Designing a Minibinder Against a YtkA-like Domain-Containing Protein

A site that mixes a greasy helix, charged side chains and exposed backbone poses a chemical problem: a binder must cover the nonpolar surface without depriving polar groups of their partners. The YtkA-like domain-containing protein of Kurthia zopfii presented such a site to a three-helix minibinder of 77 residues.

Target sequence: MMKKWAILLFLVATILAGCTDKGEKVQAEPSTMIEVKVDYLVDEKQPFKKELPLSVHVTQGKEDVDDATSVKFEIWNSGEREQGKQYDAKLKGKGVYEAAVPIAKEGVYYVYAHTEARGLHVMPKKQFIIGNPDLKKVKKE

Starting binder sequence: SIRKIIRIIRLVIRIAEFIRRMLQQYKEQGGEEYPEKYLDKLMKRYYNIVRKAFPDEKYDGLIDALFEIVYIILANQ

Here is the predicted structure of the unmutated complex.
Amino acid sequence: MMKKWAILLFLVATILAGCTDKGEKVQAEPSTMIEVKVDYLVDEKQPFKKELPLSVHVTQGKEDVDDATSVKFEIWNSGEREQGKQYDAKLKGKGVYEAAVPIAKEGVYYVYAHTEARGLHVMPKKQFIIGNPDLKKVKKE
Amino acid sequence: SIRKIIRIIRLVIRIAEFIRRMLQQYKEQGGEEYPEKYLDKLMKRYYNIVRKAFPDEKYDGLIDALFEIVYIILANQ
Repeated sequence: MMKKWAILLFLVATILAGCTDKGEKVQAEPSTMIEVKVDYLVDEKQPFKKELPLSVHVTQGKEDVDDATSVKFEIWNSGEREQGKQYDAKLKGKGVYEAAVPIAKEGVYYVYAHTEARGLHVMPKKQFIIGNPDLKKVKKE
Repeated sequence: SIRKIIRIIRLVIRIAEFIRRMLQQYKEQGGEEYPEKYLDKLMKRYYNIVRKAFPDEKYDGLIDALFEIVYIILANQ
């Protein structure tokens, strides 16, 4: 019985003593434990054009992430992922990364935004419906 | 000091939960190399952060033991 009280008093004393421990910077920066978010800035339904504009906004908390190690769009037509291609995105500013991706035919496409930033890897997937494809032929991916 | 030991333990617990969430996110997004490669990368990064935050060598054993426990827990999910 005495030992539980002694332990509690010891813990309280160490808590109070710690308020004076100023001579040492003991910290992990808060941003090291904040997730990186990657949000698509382009809508799912797109007209059929020679190029598809792809754009993502990369953030960490309230900060725009301008120093991603890489942002690469992997894009493929539904059912044809082995023929998919990767395109490097370029920083436009304020955490926005963009690429224009050539599109040869109408269809349902899938994109991964492979993002390496702040030591984390985040790869959101988004479906794009380009033009007026025959939805009966779509492979869910 | 005992206060620094408590701070190290609390920090490693927060790190473990964060790594768990990042692994879950990576798996949900379809990352195929999630179990070993990404976990190892995250463990190394946060181990180095804790070592830099508490550089006194007397904490090395504690930090090593805590990260070994975290790895066992996370690798066996």

None of these binders was made or assayed; all structures and outcomes were computed. Each design was built on, and compared with, the best one so far, called the template. Mutations were carried forward only where stated.

1. The first design combined M22->R in helix 1 with A65->E in helix 3. Binder M22 had rested against target E35 and L120, while A65 had no regular partner. The modelled interface improved, and this design became the template. R22 still lay against L120 and formed a salt bridge with E35, the binder shifted, and E65 stayed free. Arginine probably suited the spot by offering both a hydrocarbon stem and a positive tip, although its effect was not isolated.

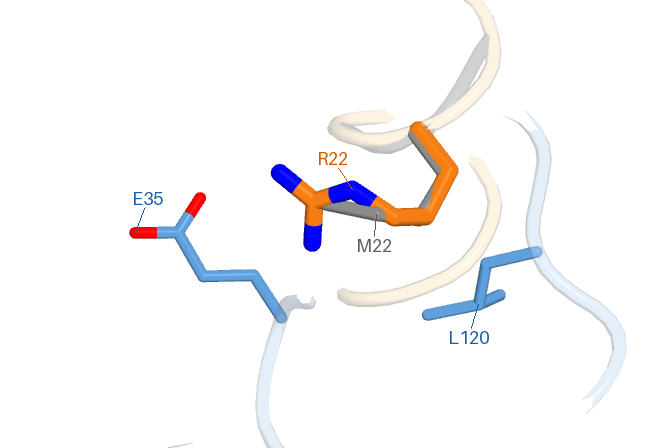
Binder M22->R beside target E35 and L120, with the old binder laid onto the new pose; the old side chain is gray, the new one orange and the target residues blue. In every panel, a dashed line is a polar contact in that particular model; the discussion ignores those that don't recur across predictions.

2. Q29->N shortened a residue at the end of helix 1 and came with E36->L, off the interface in helix 2. Binder Q29 had hydrogen-bonded through its backbone to target Y112, and had both touched target M123 and bonded to its backbone. The calculation strongly disfavored the pair and gave no reliable binding geometry. Either the shorter reach or the exchange of a charge for a greasy group could have contributed.

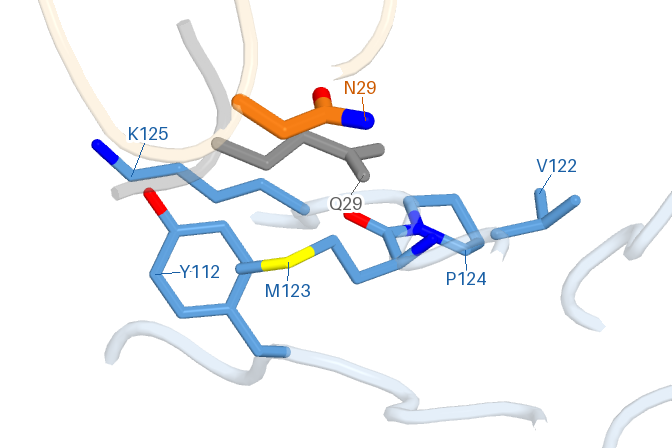
Binder Q29->N with target Y112 and V122 through K125.

3. In helix 2, L42->R was paired with I49->L. Binder L42 had grazed target G119 and L120, and I49 had leaned on target T32. The design underperformed badly in silico and could not be placed with confidence. A charge at position 42 may have disturbed packing between the binder's helices, or leucine may have fitted T32 poorly.

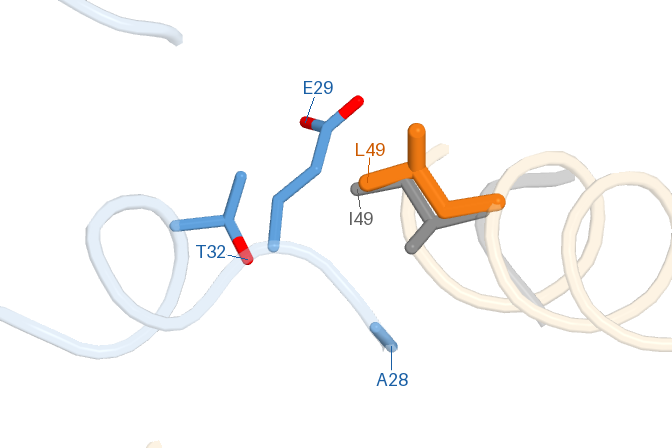
Binder I49->L, laid onto the template's pose, near target A28, E29 and T32.

4. F18->Y in helix 1 accompanied L66->F in helix 3. Binder F18 had nestled among target M33, I34, E35 and L120, while L66 had brushed target I7 and L11. The modelled interface deteriorated sharply, leaving no dependable pose. Burying a hydroxyl in a largely nonpolar patch may have been costly, as may the extra bulk at position 66.

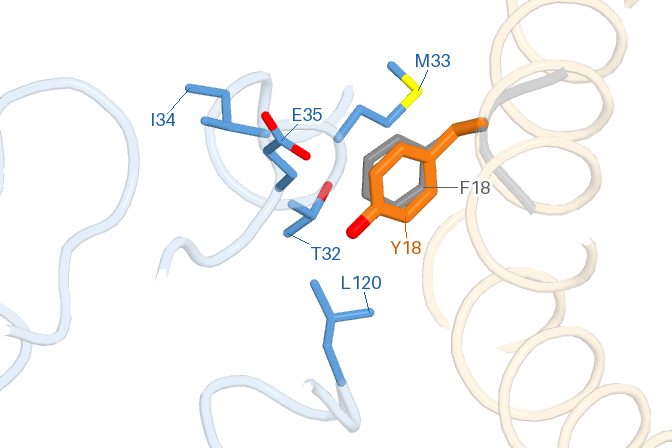
Binder F18->Y, laid onto the template's pose, among target T32 through E35 and L120.

5. G31->A, in the loop after helix 1, was combined with E65->L. Binder G31 had only skimmed target M123, and E65 had made no lasting contact. The pair was predicted to be very damaging. A31 settled against M123 while L65 found no partner, so the contacts did not explain the loss.

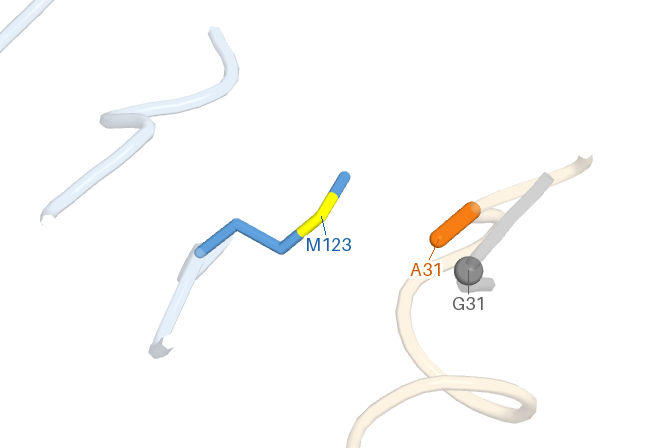
Binder G31->A next to target M123.

6. Y38->D joined I49->L in helix 2. Binder Y38 had lain against target H121 and hydrogen-bonded to its backbone, and I49 had touched target T32. This design was heavily disfavored by the calculation, and its placement was uncertain. Aspartate may have been too short to cover H121, but I49->L had also appeared in design 3 and remained suspect.

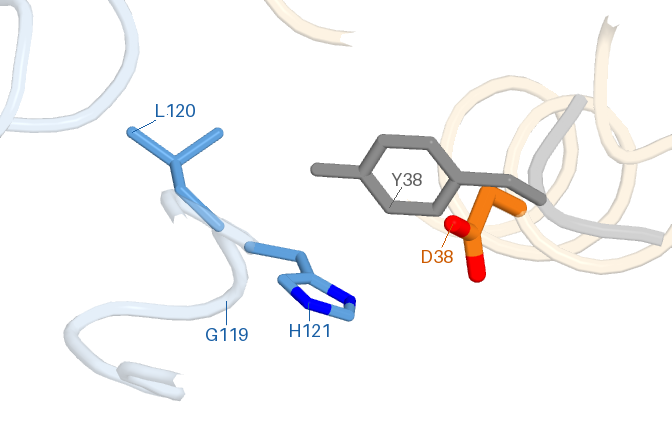
Binder Y38->D with target G119, L120 and H121.

7. R10->E reversed a charge in helix 1, alongside G31->A. Binder R10 and G31 had made glancing contact with target C19 and M123, respectively. The design underperformed in silico. A31 met M123, E10 had no steady partner, and the binder moved, its E17 reaching target T20 as its R14 left target M33. That rearrangement may have cost more than it gained.

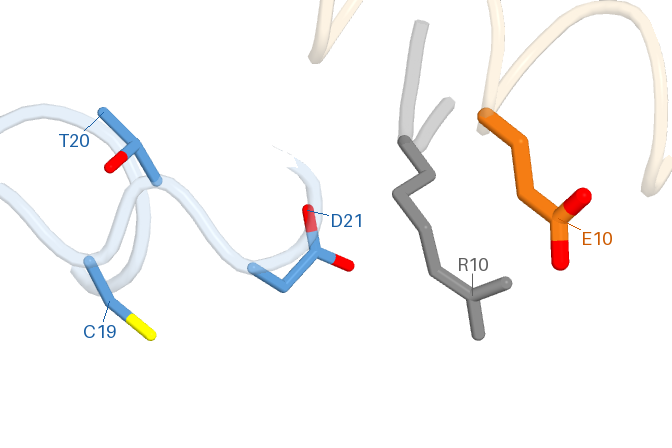
Binder R10->E near target C19, T20 and D21.

8. I9->W in helix 1 came with Y46->M in helix 2. Binder I9 had scarcely reached target L11, whereas Y46 had pressed on target T32 and hydrogen-bonded to its backbone. The calculation disfavored the design by a wide margin, and no convincing complex emerged. Methionine lacks tyrosine's hydroxyl, a plausible cause, though the large tryptophan may also have crowded its surroundings.

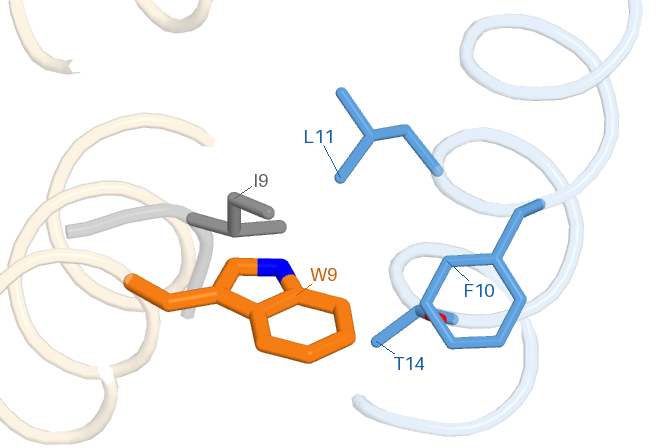
Binder I9->W facing target F10, L11 and T14.

9. G61->E and V70->I altered helix 3 at positions that had no persistent contact with the target. They were predicted to be tolerated but brought no clear gain, so the template stayed. Neither new side chain engaged the target, which probably explained the indifference.

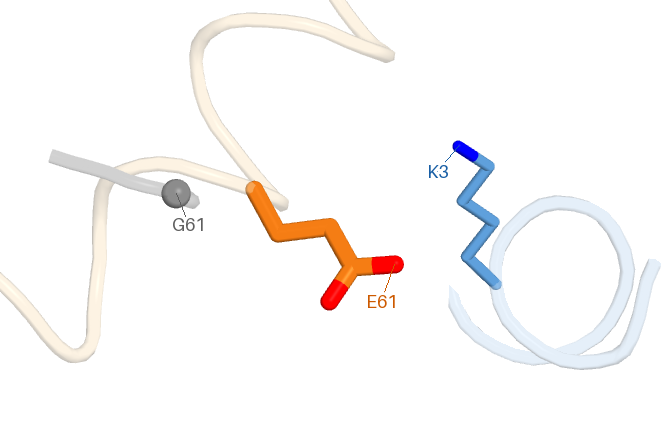
Binder G61->E with target K3.

10. L11->A in helix 1 was paired with E68->H in helix 3. Binder L11 had sat against target V26 and A28, while E68 lay off the interface. The mutations were predicted to be severely damaging, and the model settled on no trustworthy arrangement. Trimming the leucine plausibly removed nonpolar support, although a role for the histidine could not be excluded.

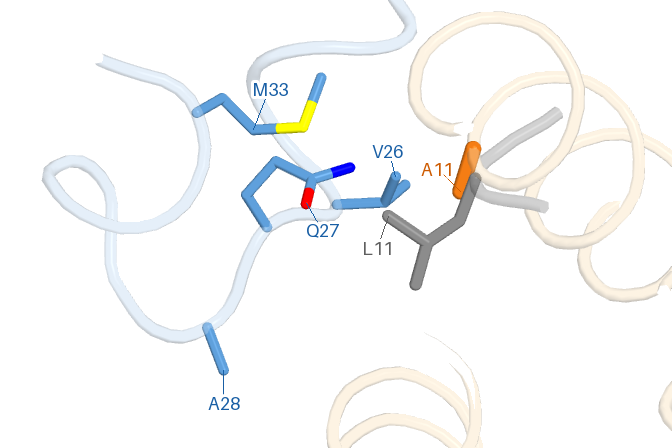
Binder L11->A near target V26, Q27, A28 and M33.

11. G30->M and G31->M replaced adjacent glycines in the binder's loop. Both had lightly touched target M123, and G30 had also grazed target Y112. The modelled interface deteriorated greatly. In a shifted pose, M30 lay against M123 while M31 had no stable contact. Long side chains may have hindered a turn that relied on glycine's flexibility.

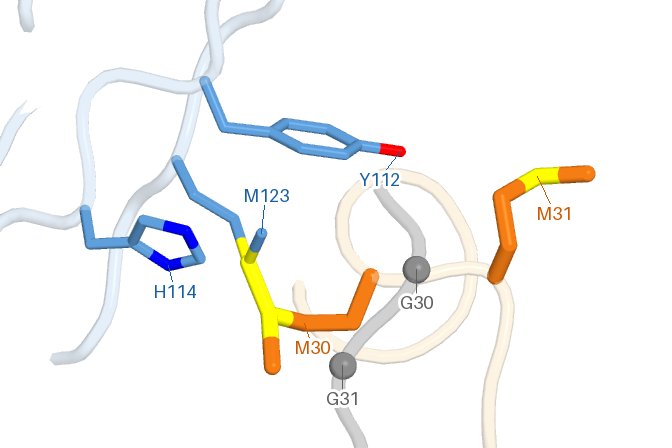
Binder G30->M and G31->M with target Y112, H114 and M123.

12. Y26->W in helix 1 accompanied I69->V in helix 3. Binder Y26 had rested on target H121, and I69 on target I7. The design underperformed severely in silico. W26 touched target H121 and M123, V69 moved to target K4 and L8, and binder R22 lost target L120. The larger ring may have disturbed neighboring packing despite its added contact.

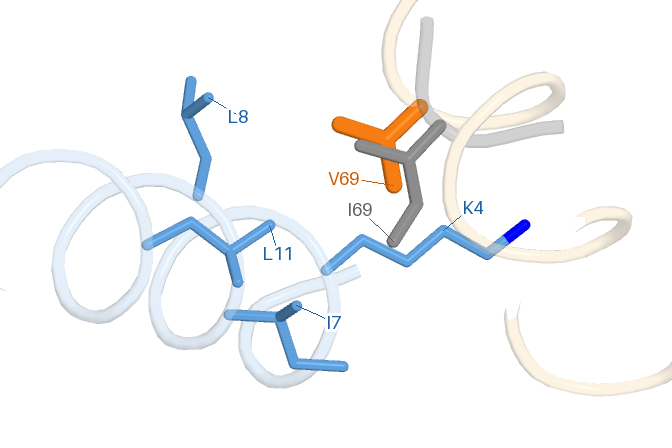
Binder I69->V beside target K4, I7, L8 and L11.

13. I13->S in helix 1 was combined with I73->W in helix 3. Binder I13 had leaned on target L11, and I73 had just reached target L8. The modelled interface was essentially unchanged in quality, and the template was retained. S13 met target F10, W73 had no regular partner, and binder Y26 gained target M123. This side of the interface appeared forgiving, unless opposing effects cancelled.

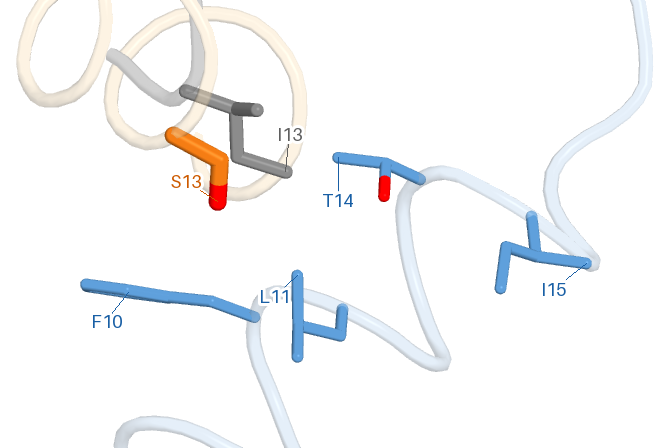
Binder I13->S facing target F10, L11, T14 and I15.

14. L11->V and F18->Y both fell in helix 1. Binder L11 had covered target V26 and A28, and F18 the patch of target M33, I34, E35 and L120. The calculation strongly disfavored the design and left its pose unresolved. Together with designs 4 and 10, this suggested a need for full-length leucine, unmodified phenylalanine, or both.

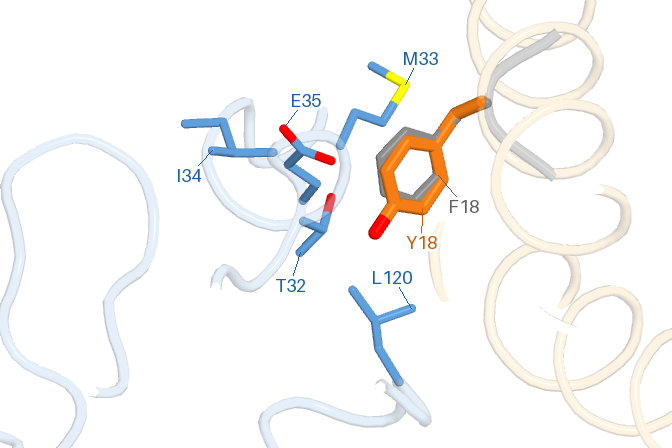
Binder F18->Y, superimposed on the template's pose, with target T32 through E35 and L120.

15. R3->K was paired with Y26->W, again within helix 1. Binder R3 had stood clear of the target, while Y26 had touched target H121. The pair was predicted to be highly damaging. K3 remained free and W26 still met H121, so the contacts offered no explanation. Because design 12 shared the tryptophan, it was the likelier cause.

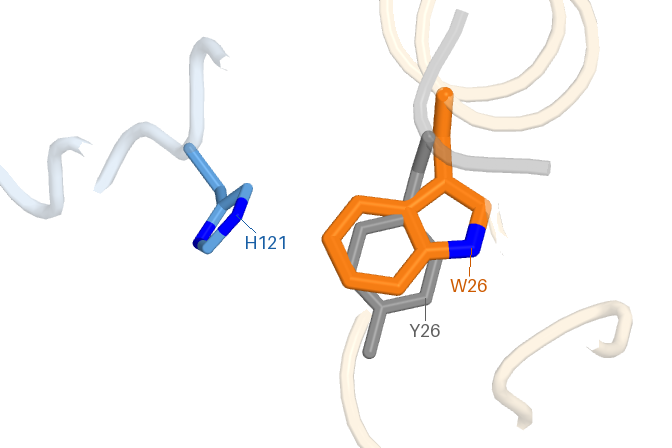
Binder Y26->W next to target H121.

16. Y38->S and R45->E changed helix 2. Binder Y38 had covered target H121 and hydrogen-bonded to its backbone, while R45 had bonded to the backbone of target R118. The modelled interface deteriorated steeply, with no credible docking. Serine probably lacked reach, and glutamate cannot replace arginine as a hydrogen-bond donor.

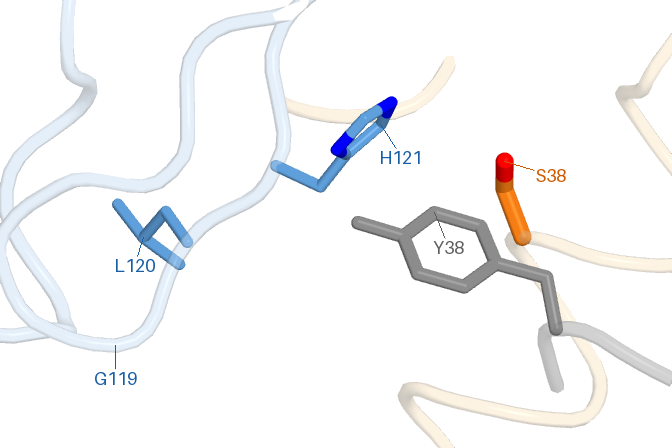
Binder Y38->S with target G119, L120 and H121.

17. R7->K in helix 1 came with I69->F in helix 3. Binder R7 had formed a salt bridge with target E24, and I69 had touched target I7. The design performed about as well as the template in silico and was not adopted. K7 lost the bridge, while F69 spread across target K4, I7 and L11. Broader packing may have offset the loss, or neither mattered much.

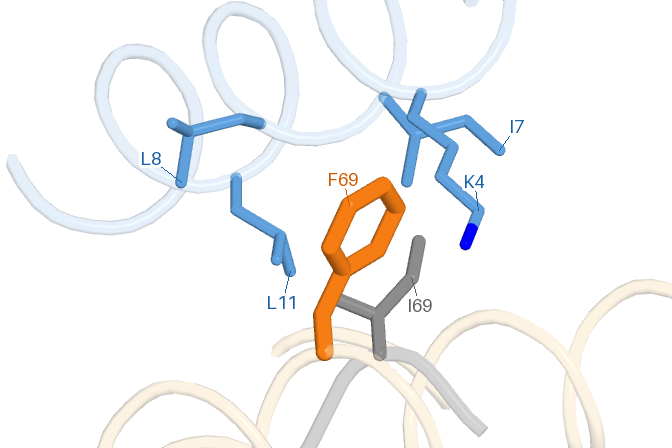
Binder I69->F beside target K4, I7, L8 and L11.

18. G31->A was combined with Y38->Q. Binder G31 had skimmed target M123, and Y38 had lain on target H121 and bonded to its backbone. The design outperformed the template in silico and replaced it. A31 rested on M123, and Q38 still touched H121, without the hydrogen bond. As the pose shifted, binder Y26 took up a bond to the H121 backbone and reached M123. Binder Q29 traded its M123 contacts for a backbone bond to target K125, and binder R22 left target L120. Glutamine, longer than aspartate or serine, may have preserved packing while letting Y26 move in. Given designs 5 and 7, any benefit of A31 seemed to depend on its companion mutation.

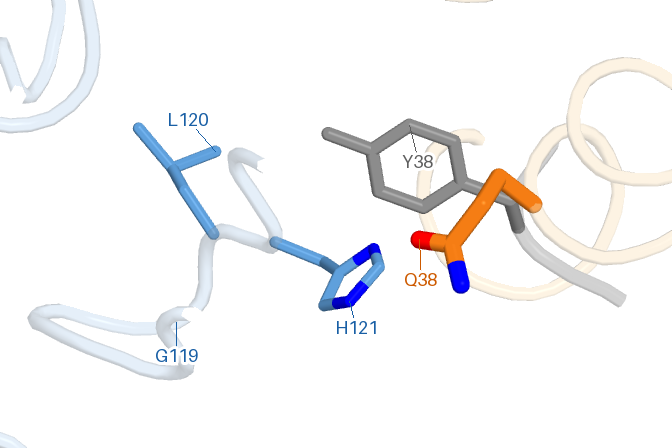
Binder Y38->Q with target G119, L120 and H121.

19. R10->E and Q29->N were introduced into the new template. There, binder R10 had formed a salt bridge with target D21, and the backbone of Q29 had bonded to target Y112 and K125. The pair was predicted to be advantageous and was kept. E10 lost the bridge, while N29 retained both bonds and fitted against target P124. The shorter amide may have suited the shifted pose. Both mutations had appeared in disfavored designs, with different companions and on a different template.

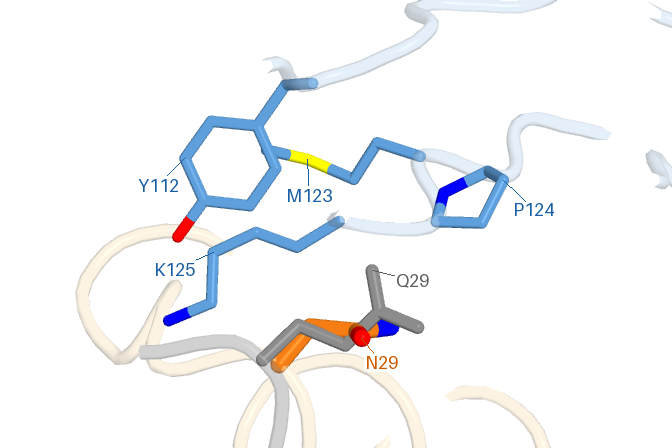
Binder Q29->N with target Y112, M123, P124 and K125.

Design 19 was the best overall, far outperforming the starting binder in silico with a confidently modelled interface. It carried R10->E, M22->R, Q29->N, G31->A, Y38->Q and A65->E.

Final binder sequence: SIRKIIRIIELVIRIAEFIRRRLQQYKENGAEEYPEKQLDKLMKRYYNIVRKAFPDEKYDGLIDELFEIVYIILANQ

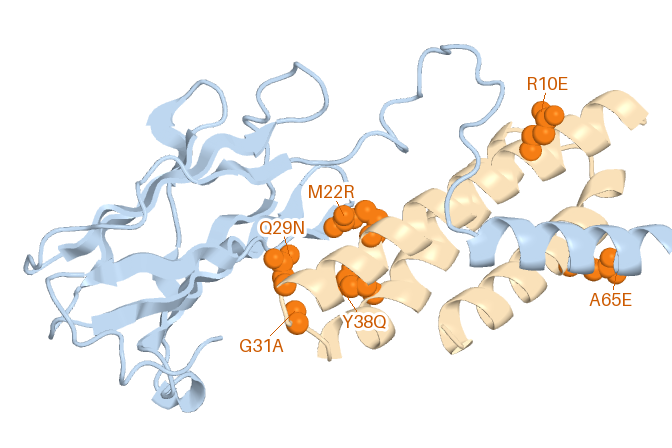
The whole final complex, with the target pale blue, the binder pale orange and side chains that differ from the start as orange spheres.

The predictions favored a nonpolar center bordered by polar contacts, though the pairing of mutations made each positional preference an inference. Binder F18 covered target M33, I34 and L120, with R22 neutralizing neighboring target E35. Binder Y26, R45 and Y46 supplied hydrogen bonds to the target backbone at H121, R118 and T32, while binder R14 and K41 paired with target E29 and E116. Compact binder N29 and A31 suited the target surface around Y112, M123 and P124, and binder Q38 had enough length to reach target H121. Binder I13, I69 and I73 lined the target's greasy helix, where some variation was tolerated.

The calculations argued against designs with a shortened side chain at binder position 11, tyrosine at 18, tryptophan at 26, paired methionines at 30 and 31, short polar groups at 38 or leucine at 49, and against those that gave up the hydrogen-bond donors at 45 and 46.